# Esterase and a minibinder: reading an interface change by change

The target is an esterase from Aspergillaceae.

Target sequence: MQLPLRQSRTKGHAGILHPYSEGLVAFEYTDGLVRKPNTLLFIGGLGDGLGTVEYLTDLITAVEYTSWSVFSLILSSSYSGWGVGHLGKDIDEIARCVKYVRDYKQELFGAGRIVIMGHSTGSQDVMHYLSCANPRPRHPVLDKNAAVEPSKRLPVDGAIMQAPVSDREAINWVIQDGTDRDAPEGMREIYQRTIAKARSTPYEDDDALDTLIPLSVTARIGYPSSTPVSSRRFLSLASPDSPEKPEEDDMFSSDLSDDQMQKTFGQLRSRGLLGSKLLVLYSGRDQSVPPWVDKELLLKRWSMAAGPDYWDTNSTIIPNASHALSDDDQAEPRRMLVARVMSYLEDVEKHIAS

Starting binder sequence: MSREERIRKAVEEFLRRRFGEDVDVESILDIDFAEDGRVIFDFHKGSVDLAFLLLAHTHPELRNMEIRIKDEDGNTQVYLIRVAD

Here is the predicted structure of the unmutated complex.
């Protein structure tokens, strides 16, 4: 007699907490009773953590009767840690989680697929994972005290970026419009002083954490008033020498050159870290995307840089979608997101099986 | 010392280390115990932080727990957590 599937909980999510590295955990949404060899690793954006991205609930429901389980990957930069983190450390941690999940699923089920998915700045993590040198180069300040050199990252079977937006363009839009507190001219002055102060931090300083930007300043430029932001993280997000010299976080700005897009989207083949095609799901009414961004042209330029072997033609702008699909009118955008993700996961599984 | 007392003490020590010795633990969360031995952490408004999830992983008596978190609308989200072997 086959055991029936366990009835869903009345309210809430059952799962397994995985210690994928010292001091780091991921949460797998599963009751542990069903065979789930395939994994969708979900990486949130700035300030995100367990349960903060509402559409993940729709994906968890959609994978219930499939071979896929969803993991919420928690990074040292998750929650309020984002302001003192960097993409290099993020992809080292993602790599440890990918290795852990491969080993864990291999022990239980023999083999399985791994797809990484990023929301918002989690999309920068996905692109950095796939396009950065492997192993990544050490950061001269932030890796100064690291005991272990960055190791090679394992390939993943698929990758999804949802709302891969530019932090720099969003910051510039806030400055252009001003806030309730500060008119545009005042915002520009605050921004320029903040850049100048952040740039005065010497690279040779052993106390990199001593260069935090005052909370009163970061709050005025739109960051949460309780989240510490380091000078170096601020400069990477703001990228003040873009578009000519983009910082590592500035991957998705609409004014980057094709040559600069070749350094990210154009590296998918040469790095060999993506076993299928990249799926990009861009929000059509993203409140973080300025009105000067031509979304259709931007996706087209990204697809040309990635090339037809590494760009999923189901990549799209989801009509009416807000940044995290969490506004009041998002039922249809969420259905479309789920449909595109599920179709992608099926293709990843079917491609390898064939 | 009872299992419940050991768990309360471990959580209080963790929270005091994380937030300072003067922290009011009851202002952060309520701790309850289910009949099946599950520990219930009911957070007052706020998010679960990575450090608390690590406590849950490293403490031998916290292998099965329930975490309750308030969302922005005030609704409770419930997580039923086992720690991997």
């Amino acid at each position: 007699m086959q055991l029936p599937l366990r009835q869903s909980r009345t309210k809430g999510h059952a799962g397994i907490l995985h210690p994928y590295s010292e001091g780091l955990v991921a949460f797998e949404y599963t009751d542990g009773l069903v065979r789930k060899p395939n994994t969708l690793l979900f990486i949130g954006g700035l300030g995100d953590g367990l349960g903060t991205v509402e559409y993940l609930t729709d994906l968890i429901t959609a994978v219930e009767y499939t071979s896929w389980s969803v993991f919420s990957l928690i990074l040292s930069s998750s929650y309020s840690g984002w302001g003192v983190g960097h993409l290099g450390k993020d992809i080292d941690e993602i790599a440890r989680c990918v290795k852990y999940v491969r080993d864990y699923k291999q022990e239980l089920f023999g083999a399985g697929r791994i797809v990484i998915m990023g929301h918002s700045t989690g999309s920068q993590d996905v692109m950095h994972y796939l396009s950065c040198a492997n192993p990544r180069p050490r950061h001269p300040v932030l890796d100064k005290n690291a005991a272990v050199e960055p190791s090679k990252r394992l390939p993943v079977d698929g990758a999804i970026m949802q709302a891969p937006v530019s932090d720099r363009e969003a910051i510039n839009w806030v400055i252009q419009d001003g806030t309730d507190r500060d008119a545009p001219e005042g915002m520009r002055e605050i921004y320029q002083r903040t850049i100048a102060k952040a740039r005065s931090t010497p690279y040779e300083d052993d106390d990199a954490l001593d260069t935090l930007i005052p909370l009163s300043v970061t709050a005025r430029i739109g960051y949460p008033s309780s989240t510490p932001v380091s000078s170096r993280r601020f400069l990477s997000l703001a990228s003040p020498d873009s578009p000519e010299k983009p910082e590592e976080d500035d991957m998705f700005s609409s004014d980057l050159s094709d040559d600069q897009m070749q350094k990210t989207f154009g590296q998918l083949r040469s790095r060999g870290l993506l076993g299928s095609k990249l799926l990009v799901l861009y929000s059509g009414r993203d409140q973080s995307v300025p009105p000067w961004v031509d979304k259709e042209l931007l996706l087209k330029r990204w697809s040309m840089a990635a090339g037809p072997d590494y760009w999923d033609t189901n990549s799209t702008i989801i009509p009416n979608a807000s940044h995290a699909l969490s506004d009041d009118d998002q039922a249809e955008p969420r259905r479309m997101l789920v449909a595109r993700v599920m179709s992608y996961l099926e293709d990843v599984e079917k491609h390898i099986a064939s | 010392m009872s299992r419940e007392e050991r768990i309360r003490k471990a959580v209080e020590e963790f929270l005091r280390r994380r937030f300072g010795e003067d922290v009011d633990v009851e202002s952060i969360l309520d701790i309850d115990f289910a009949e099946d031995g599950r520990v219930i952490f009911d957070f007052h408004k706020g998010s679960v932080d990575l450090a608390f999830l690590l406590l849950a992983h490293t403490h031998p008596e916290l292998r099965n727990m329930e975490i309750r978190i308030k969302d922005e609308d005030g609704n409770t989200q419930v997580y039923l957590i086992r720690v991997a072997d």

Every structure and every binding outcome below is a computed estimate, and none has been measured.

## Helix 2 and strand 4 meet the target

Computed L50F, Y79H and L80E together vs. the reference, which is the starting design: strongly negative for predicted binding. In the reference, the binder's L50, on helix 2, rests on the target's I74. Its Y79, on strand 4, sits among the target's H13, F27, Y29 and L50, and its L80 covers A14 while its backbone pairs with H13 and G15. Afterwards F50 has no steady contact, H79 only grazes H13, and E80 keeps just the pairing with G15. The whole binder shifts. Histidine is smaller and more polar than tyrosine, so it probably fills that greasy spot poorly, but the three changes can't be separated.

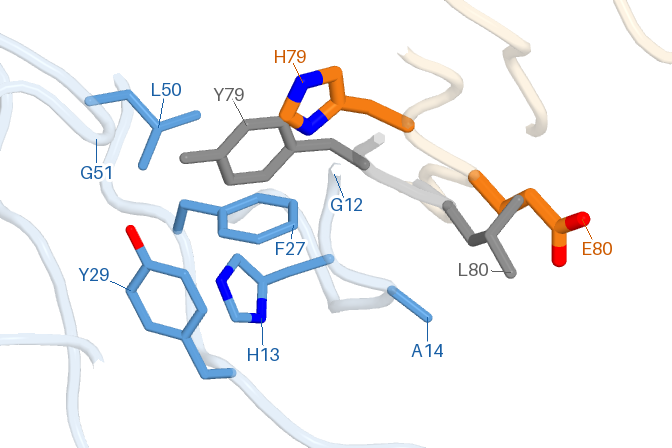
The L80E and Y79H changes, old side chains in gray and new ones in orange, with the target's H13, A14, F27, Y29 and L50 among the residues in blue. Throughout, dashed lines are the polar contacts of just the one model drawn; some don't hold up in repeat predictions, and the text doesn't count them.

Let's talk about D49L with V78N. The pair is predicted to hurt binding to the target badly, so the reference stays put. That is hard to see in the contacts. L49, in the loop before helix 2, touches the target's Y79 as lightly as D49 did, and N78, on strand 4, keeps its backbone pairing with H13. The binder's V48 does lose its backbone hydrogen bond to the target's Y79, while L50 picks up L24. One lost hydrogen bond seems too little to account for so large a drop.

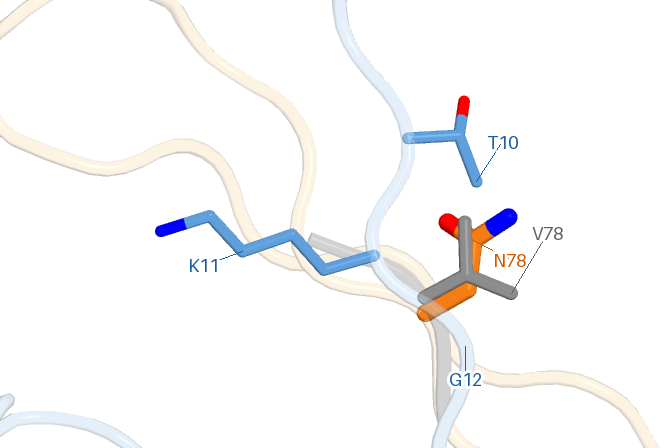
The V78N change beside the target's T10, K11 and G12.

The variant with L50M and Y79R binds the target far worse, probably. Here the model can't settle on a reliable way to dock the binder, so there are no new contacts to read. What we know is what the reference had: L50 against the target's I74, and Y79 surrounded by H13, F27, Y29 and L50. Arginine brings a positive charge into a mostly nonpolar, aromatic setting, which may be part of the trouble. L50M changed at the same time, so its share is unknown.

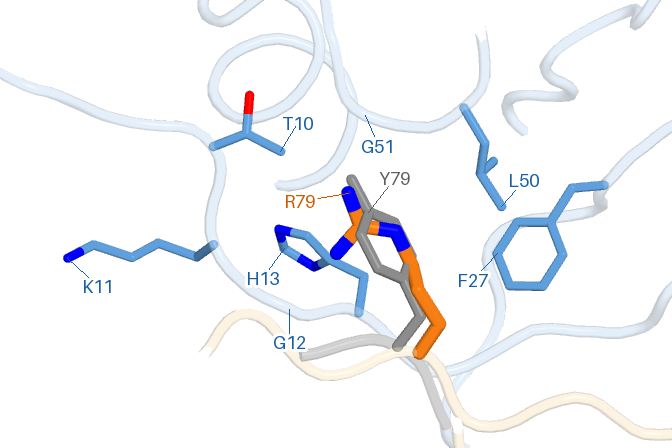
The Y79R change with the target's H13, F27, L50 and G51 among the residues drawn.

In simulations of the complex with the target, the variant with L54W and Y79S is predicted to bind less favorably than the reference. On helix 2, L54 lies against the target's G23 and L24; W54 stays on G23 but reaches P19 and E22 instead of L24. On strand 4, S79 keeps only a backbone pairing with H13 and loses the side-chain packing. The pose moves, and the binder's V78 and L80 both give up their backbone pairing with H13. Serine is probably too small to replace tyrosine's contacts, though the tryptophan may contribute too.

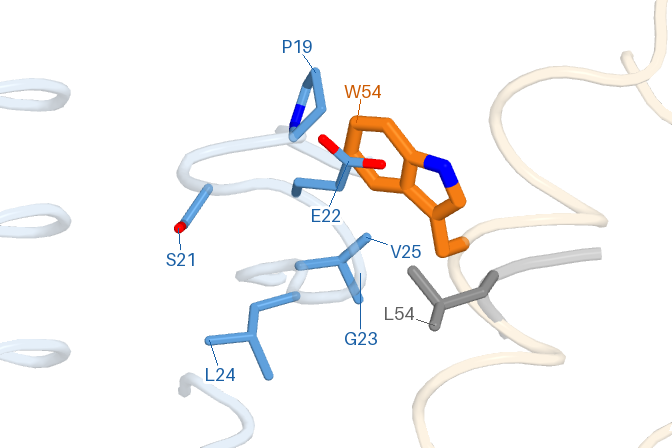
The L54W change with the target's P19, E22, G23 and L24 among the residues drawn.

## Along the strand and its flanks

Computed V78L and V83Y vs. the reference, still the starting design: negative for predicted binding. Both changes, on strand 4, add contact. L78 now touches the target's G12 and keeps its backbone pairing with H13, while Y83 packs against L17 and P19, where V83 only brushed L17. Elsewhere, V48 loses its backbone hydrogen bond to the target's Y79, and H57, on helix 2, comes away from P19. Those losses may offset the gains, but the contacts don't settle it. More touching is not automatically better.

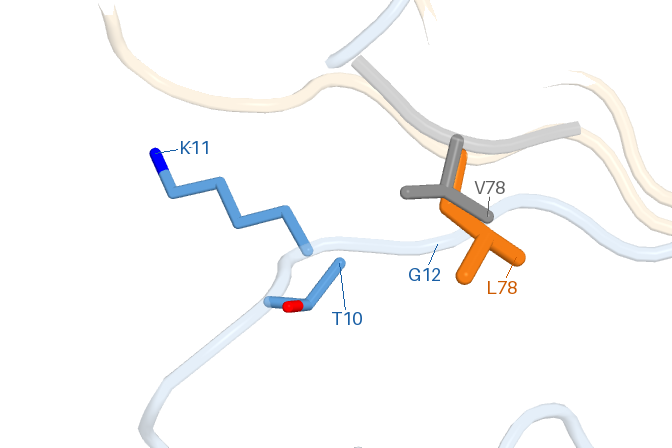
The V78L change beside the target's T10, K11 and G12.

Let's talk about V48I, L50M and L80M. Together they are predicted to hurt binding to the target. I48, in the loop before helix 2, no longer makes the backbone hydrogen bond to the target's Y79 and merely grazes it. M50 loses its steady hold on I74. M80 looks just like L80: it covers A14 and its backbone still pairs with H13 and G15. The visible losses are therefore at 48 and 50, but no variant tests either one alone.

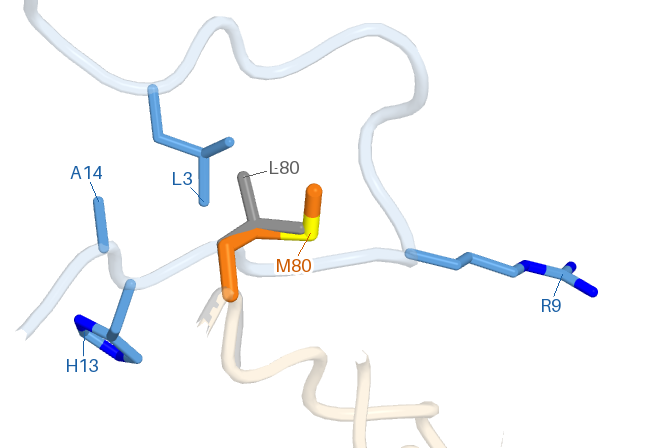
The L80M change with the target's R9, H13 and A14 among the residues drawn.

The variant with S47F, L54I and R82I binds the target far worse, probably. S47, in the loop before helix 2, packs against the target's Y79, but F47 finds nothing steady. I54 keeps G23 and drops L24. On strand 4, R82 lies over I16 and pairs through its backbone with G15 and L17; I82 barely meets G15 or L17. The pose shifts, and V48's backbone hydrogen bond goes as well. Losing the strand pairing is a likely part of the cost, though whether R82I triggers it is unclear.

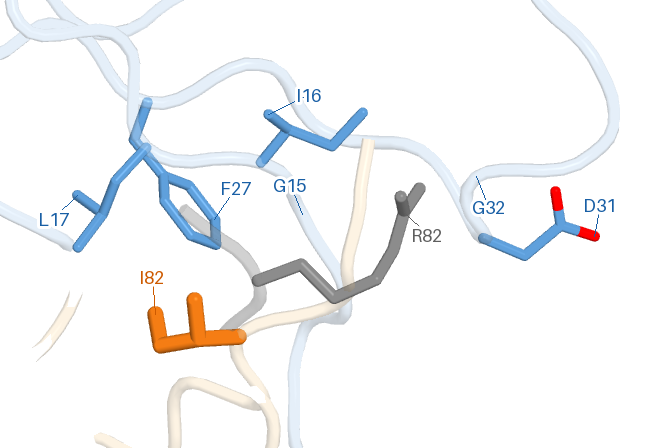
The R82I change with the target's G15, I16 and L17 among the residues drawn.

## The strand 4 aromatic and the loop near E54

In simulations of the complex with the target, the variant with E72K and Y79F is predicted to bind more favorably than the reference. It becomes the new reference, so both changes carry forward. K72, in the loop before strand 4, gains a side-chain hydrogen bond to the backbone of the target's S326, where E72 had no steady contact. F79 keeps H13, F27, Y29 and L50 and adds G51. The binder's Q77 also reaches G51, packing on it and hydrogen-bonding to its backbone. One blemish is D71, which now sits near the target's E54, like charge facing like. With that acid close by, a positive residue at 72 plausibly suits the site better than a negative one.

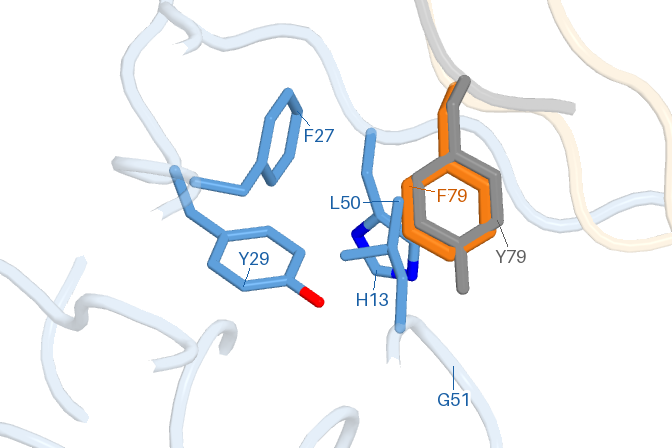
The Y79F change among the target's H13, F27, Y29, L50 and G51.

Computed A56V and L80F vs. the new reference: flat for predicted binding, so neither carries forward. V56, on helix 2, brushes the target's L17 just as A56 did. F80 keeps A14 and the backbone pairing with H13 and G15, and its larger ring also covers G12. H57 gains V25, but F79 lets go of G51. These small gains and losses may simply cancel.

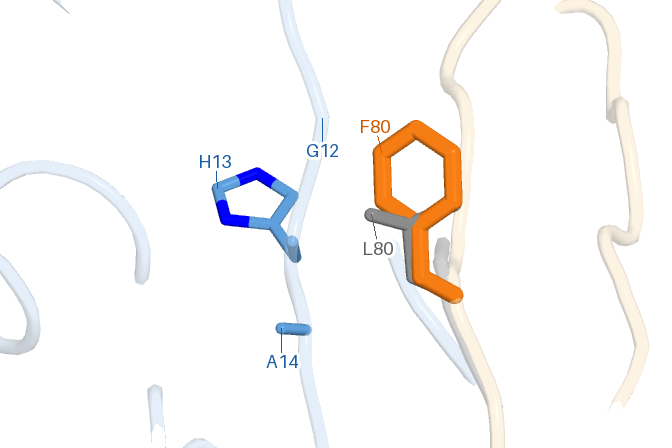
The L80F change beside the target's G12, H13 and A14.

Let's talk about L53V, T76E and A84Y. As a set, they are predicted to hurt binding to the target. V53, on helix 2, still packs on V25. E76, on strand 4, gives up a faint touch on T10 and K11. Y84, just past the strand, keeps H18 and the backbone pairing with L17 and adds I16 and the target's Y104, while V83 now packs on L17. On paper the interface has grown, so the contacts don't explain the decline.

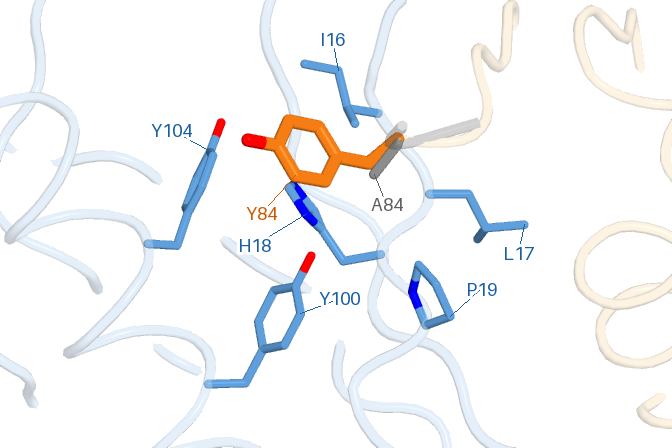
The A84Y change with the target's I16, H18, Y100 and Y104 among the residues drawn.

The variant with L50Y and K72S binds the target worse, probably. Y50 holds on to I74 and adds the target's S76 and Y79. S72 loses the hydrogen bond to S326 and only grazes E54, and Q77 no longer packs on G51. Serine is short and uncharged, so it likely can't do what lysine does beside an acid. Whether the bulkier Y50 also costs something can't be told from this pair.

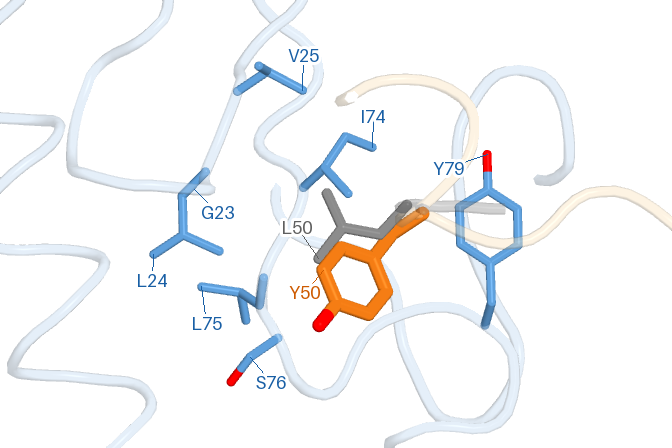
The L50Y change with the target's L24, I74, S76 and Y79 among the residues drawn.

## The middle of strand 4

In simulations of the complex with the target, the variant with F79I and I81A is predicted to bind less favorably than the reference. I79 keeps the target's F27 and L50 but loses H13, Y29 and G51. A81 keeps L17 and loses F27. Q77's hydrogen bond to the backbone of G51 disappears too. Both new side chains are smaller than the old ones, so they probably leave this nonpolar patch less well covered.

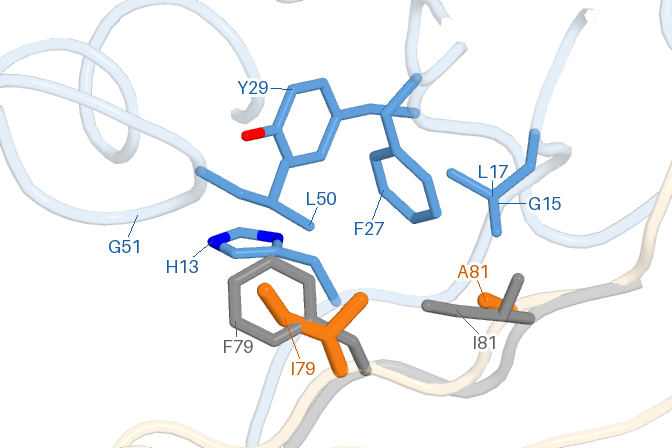
The F79I and I81A changes with the target's H13, L17, F27, Y29 and L50 among the residues drawn.

Computed M65A and R82S vs. the reference, which still carries K72 and F79: negative for predicted binding. Position 65, on strand 3, has no steady contact with the target before or after. S82 keeps its backbone pairing with G15 and L17 and adds a side-chain hydrogen bond to the backbone of G15, but gives up I16. L54 gains L24 and H57 gains V25, while Q77 loses both its contacts with G51. That last loss may matter, but the balance of contacts is not decisive.

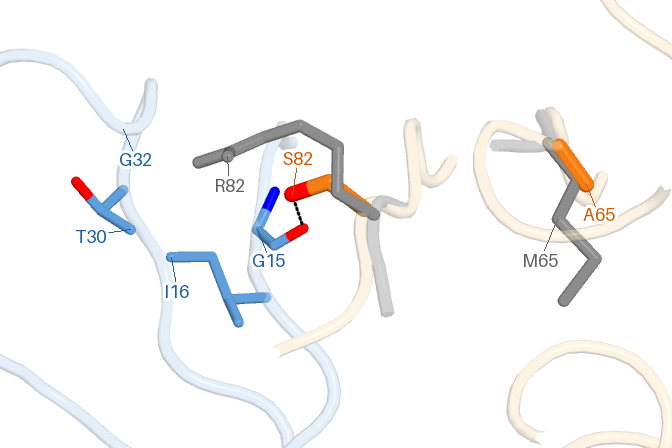
The R82S and M65A changes with the target's G15 and I16 among the residues drawn.

## From G23 to the far end of strand 4

Let's talk about L54N, A56V and R82K. This trio is predicted to help binding to the target, and all three changes enter the reference. N54 still packs on G23 and adds a side-chain hydrogen bond to its backbone, something leucine's nonpolar side chain cannot do. V56 brushes L17 as before. K82 keeps the backbone pairing with G15 and L17 but no longer lies over I16, and H57 gains V25. The new hydrogen bond is a reasonable candidate for the gain, not a proven one.

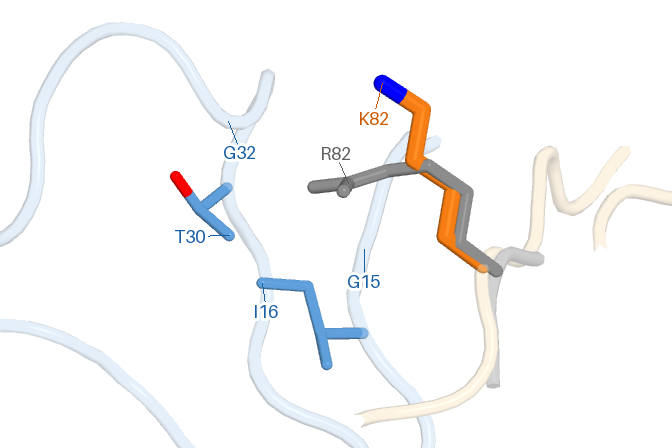
The R82K change with the target's G15 and I16 among the residues drawn.

The variant with D73I and K82R binds the target far worse, probably. I73, in the loop before strand 4, removes a negative charge near the target's E54, yet finds no steady contact of its own. R82 loses touch with the target, and the pose shifts: V78 no longer pairs with H13, Q77 leaves G51, and L53 moves onto the target's L17 and L50. Arginine at 82 paired well in earlier references, so it is unlikely to be the whole explanation. The contacts don't show which change starts the shift.

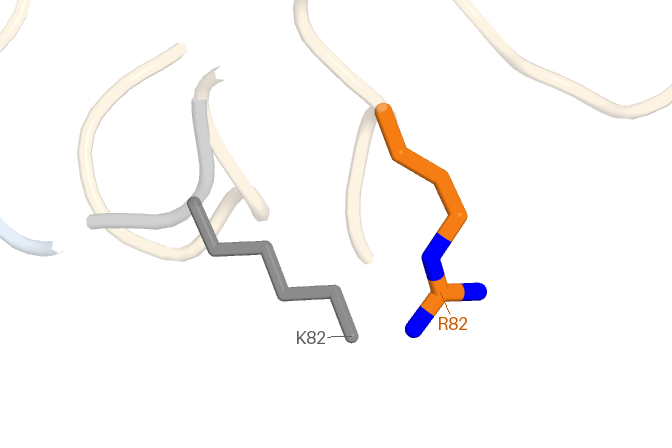
The K82R change, with the old binder laid onto the new pose; no target residue is close enough to be drawn.

In simulations of the complex with the target, the variant with M65V, I69E and L80F is predicted to bind more favorably than the reference, and its changes are kept. V65 still has no steady contact, and E69, also on strand 3, only brushes the target's L50, as I69 did. F80 keeps A14 and its backbone pairing with H13 and G15, and adds G12. L53 gains L17, while F79 loses Y29. The larger aromatic ring at 80 may help by covering more surface, but L80F with A56V was flat earlier, so its credit remains open.

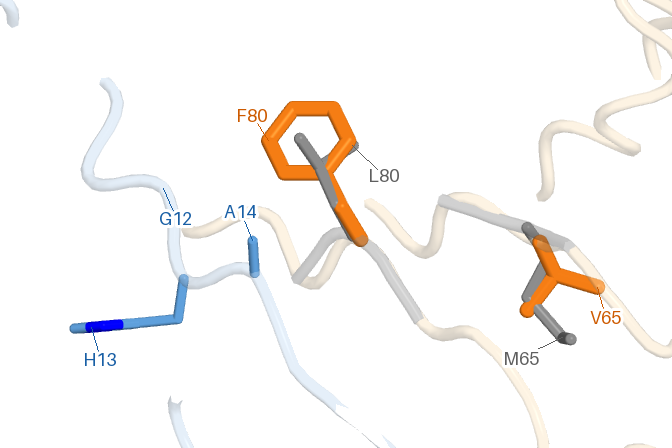
The L80F and M65V changes beside the target's G12, H13 and A14.

This last variant is the overall best, and it is predicted to bind far better than the starting design.

Final binder sequence: MSREERIRKAVEEFLRRRFGEDVDVESILDIDFAEDGRVIFDFHKGSVDLAFLNLVHTHPELRNVEIREKDKDGNTQVFFIKVAD

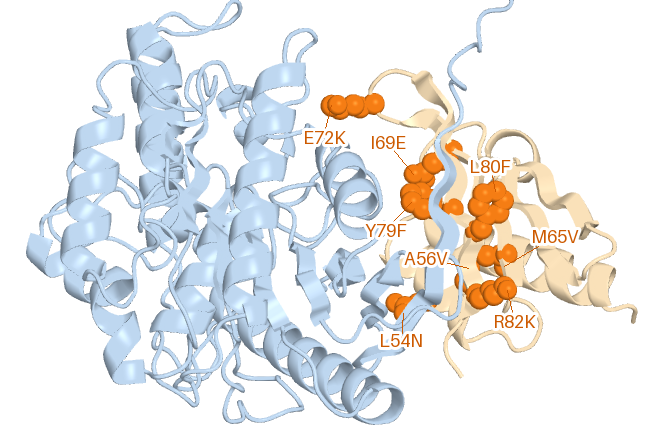
The whole final complex, target in pale blue and binder in pale orange, with side chains that differ from the start shown as orange spheres.

## What this target wants from a binder

The predictions favor a binder whose strand 4 pairs, backbone to backbone, with the target strand from K11 to L17. In the final model, positions 78, 80, 82 and 84 carry that pairing. Keeping it is not enough on its own, but the variants that lost much of it all fared worse.

Position 79 calls for a large aromatic, with phenylalanine favored, to sit among H13, F27, L50 and G51. Histidine, arginine, serine and isoleucine all appeared in losing variants, always with other changes. At 80, leucine and phenylalanine both work in the models, while glutamate appeared only in a large loss. Isoleucine at 81 covers L17 and F27. At 82, lysine is favored, though arginine also served in earlier references; serine and isoleucine came with losses.

On helix 2, leucine at 50 and 53 gives nonpolar cover over I74, L24, V25 and L17. Every replacement tried at 50 came with a loss, though never alone. Asparagine at 54 suits the backbone of G23, and tryptophan or isoleucine there came with losses.

Near the acidic E54, the predictions favor lysine at 72, which forms a salt bridge with it in the final model. The binder's own D71 and D73 remain close to that acid, an apparent flaw, yet the one variant that removed D73 fared far worse.

Above all, avoid small or charged side chains at 79, and don't count on extra bulk at the edges: V83Y and A84Y added contacts in variants that were still predicted to bind worse.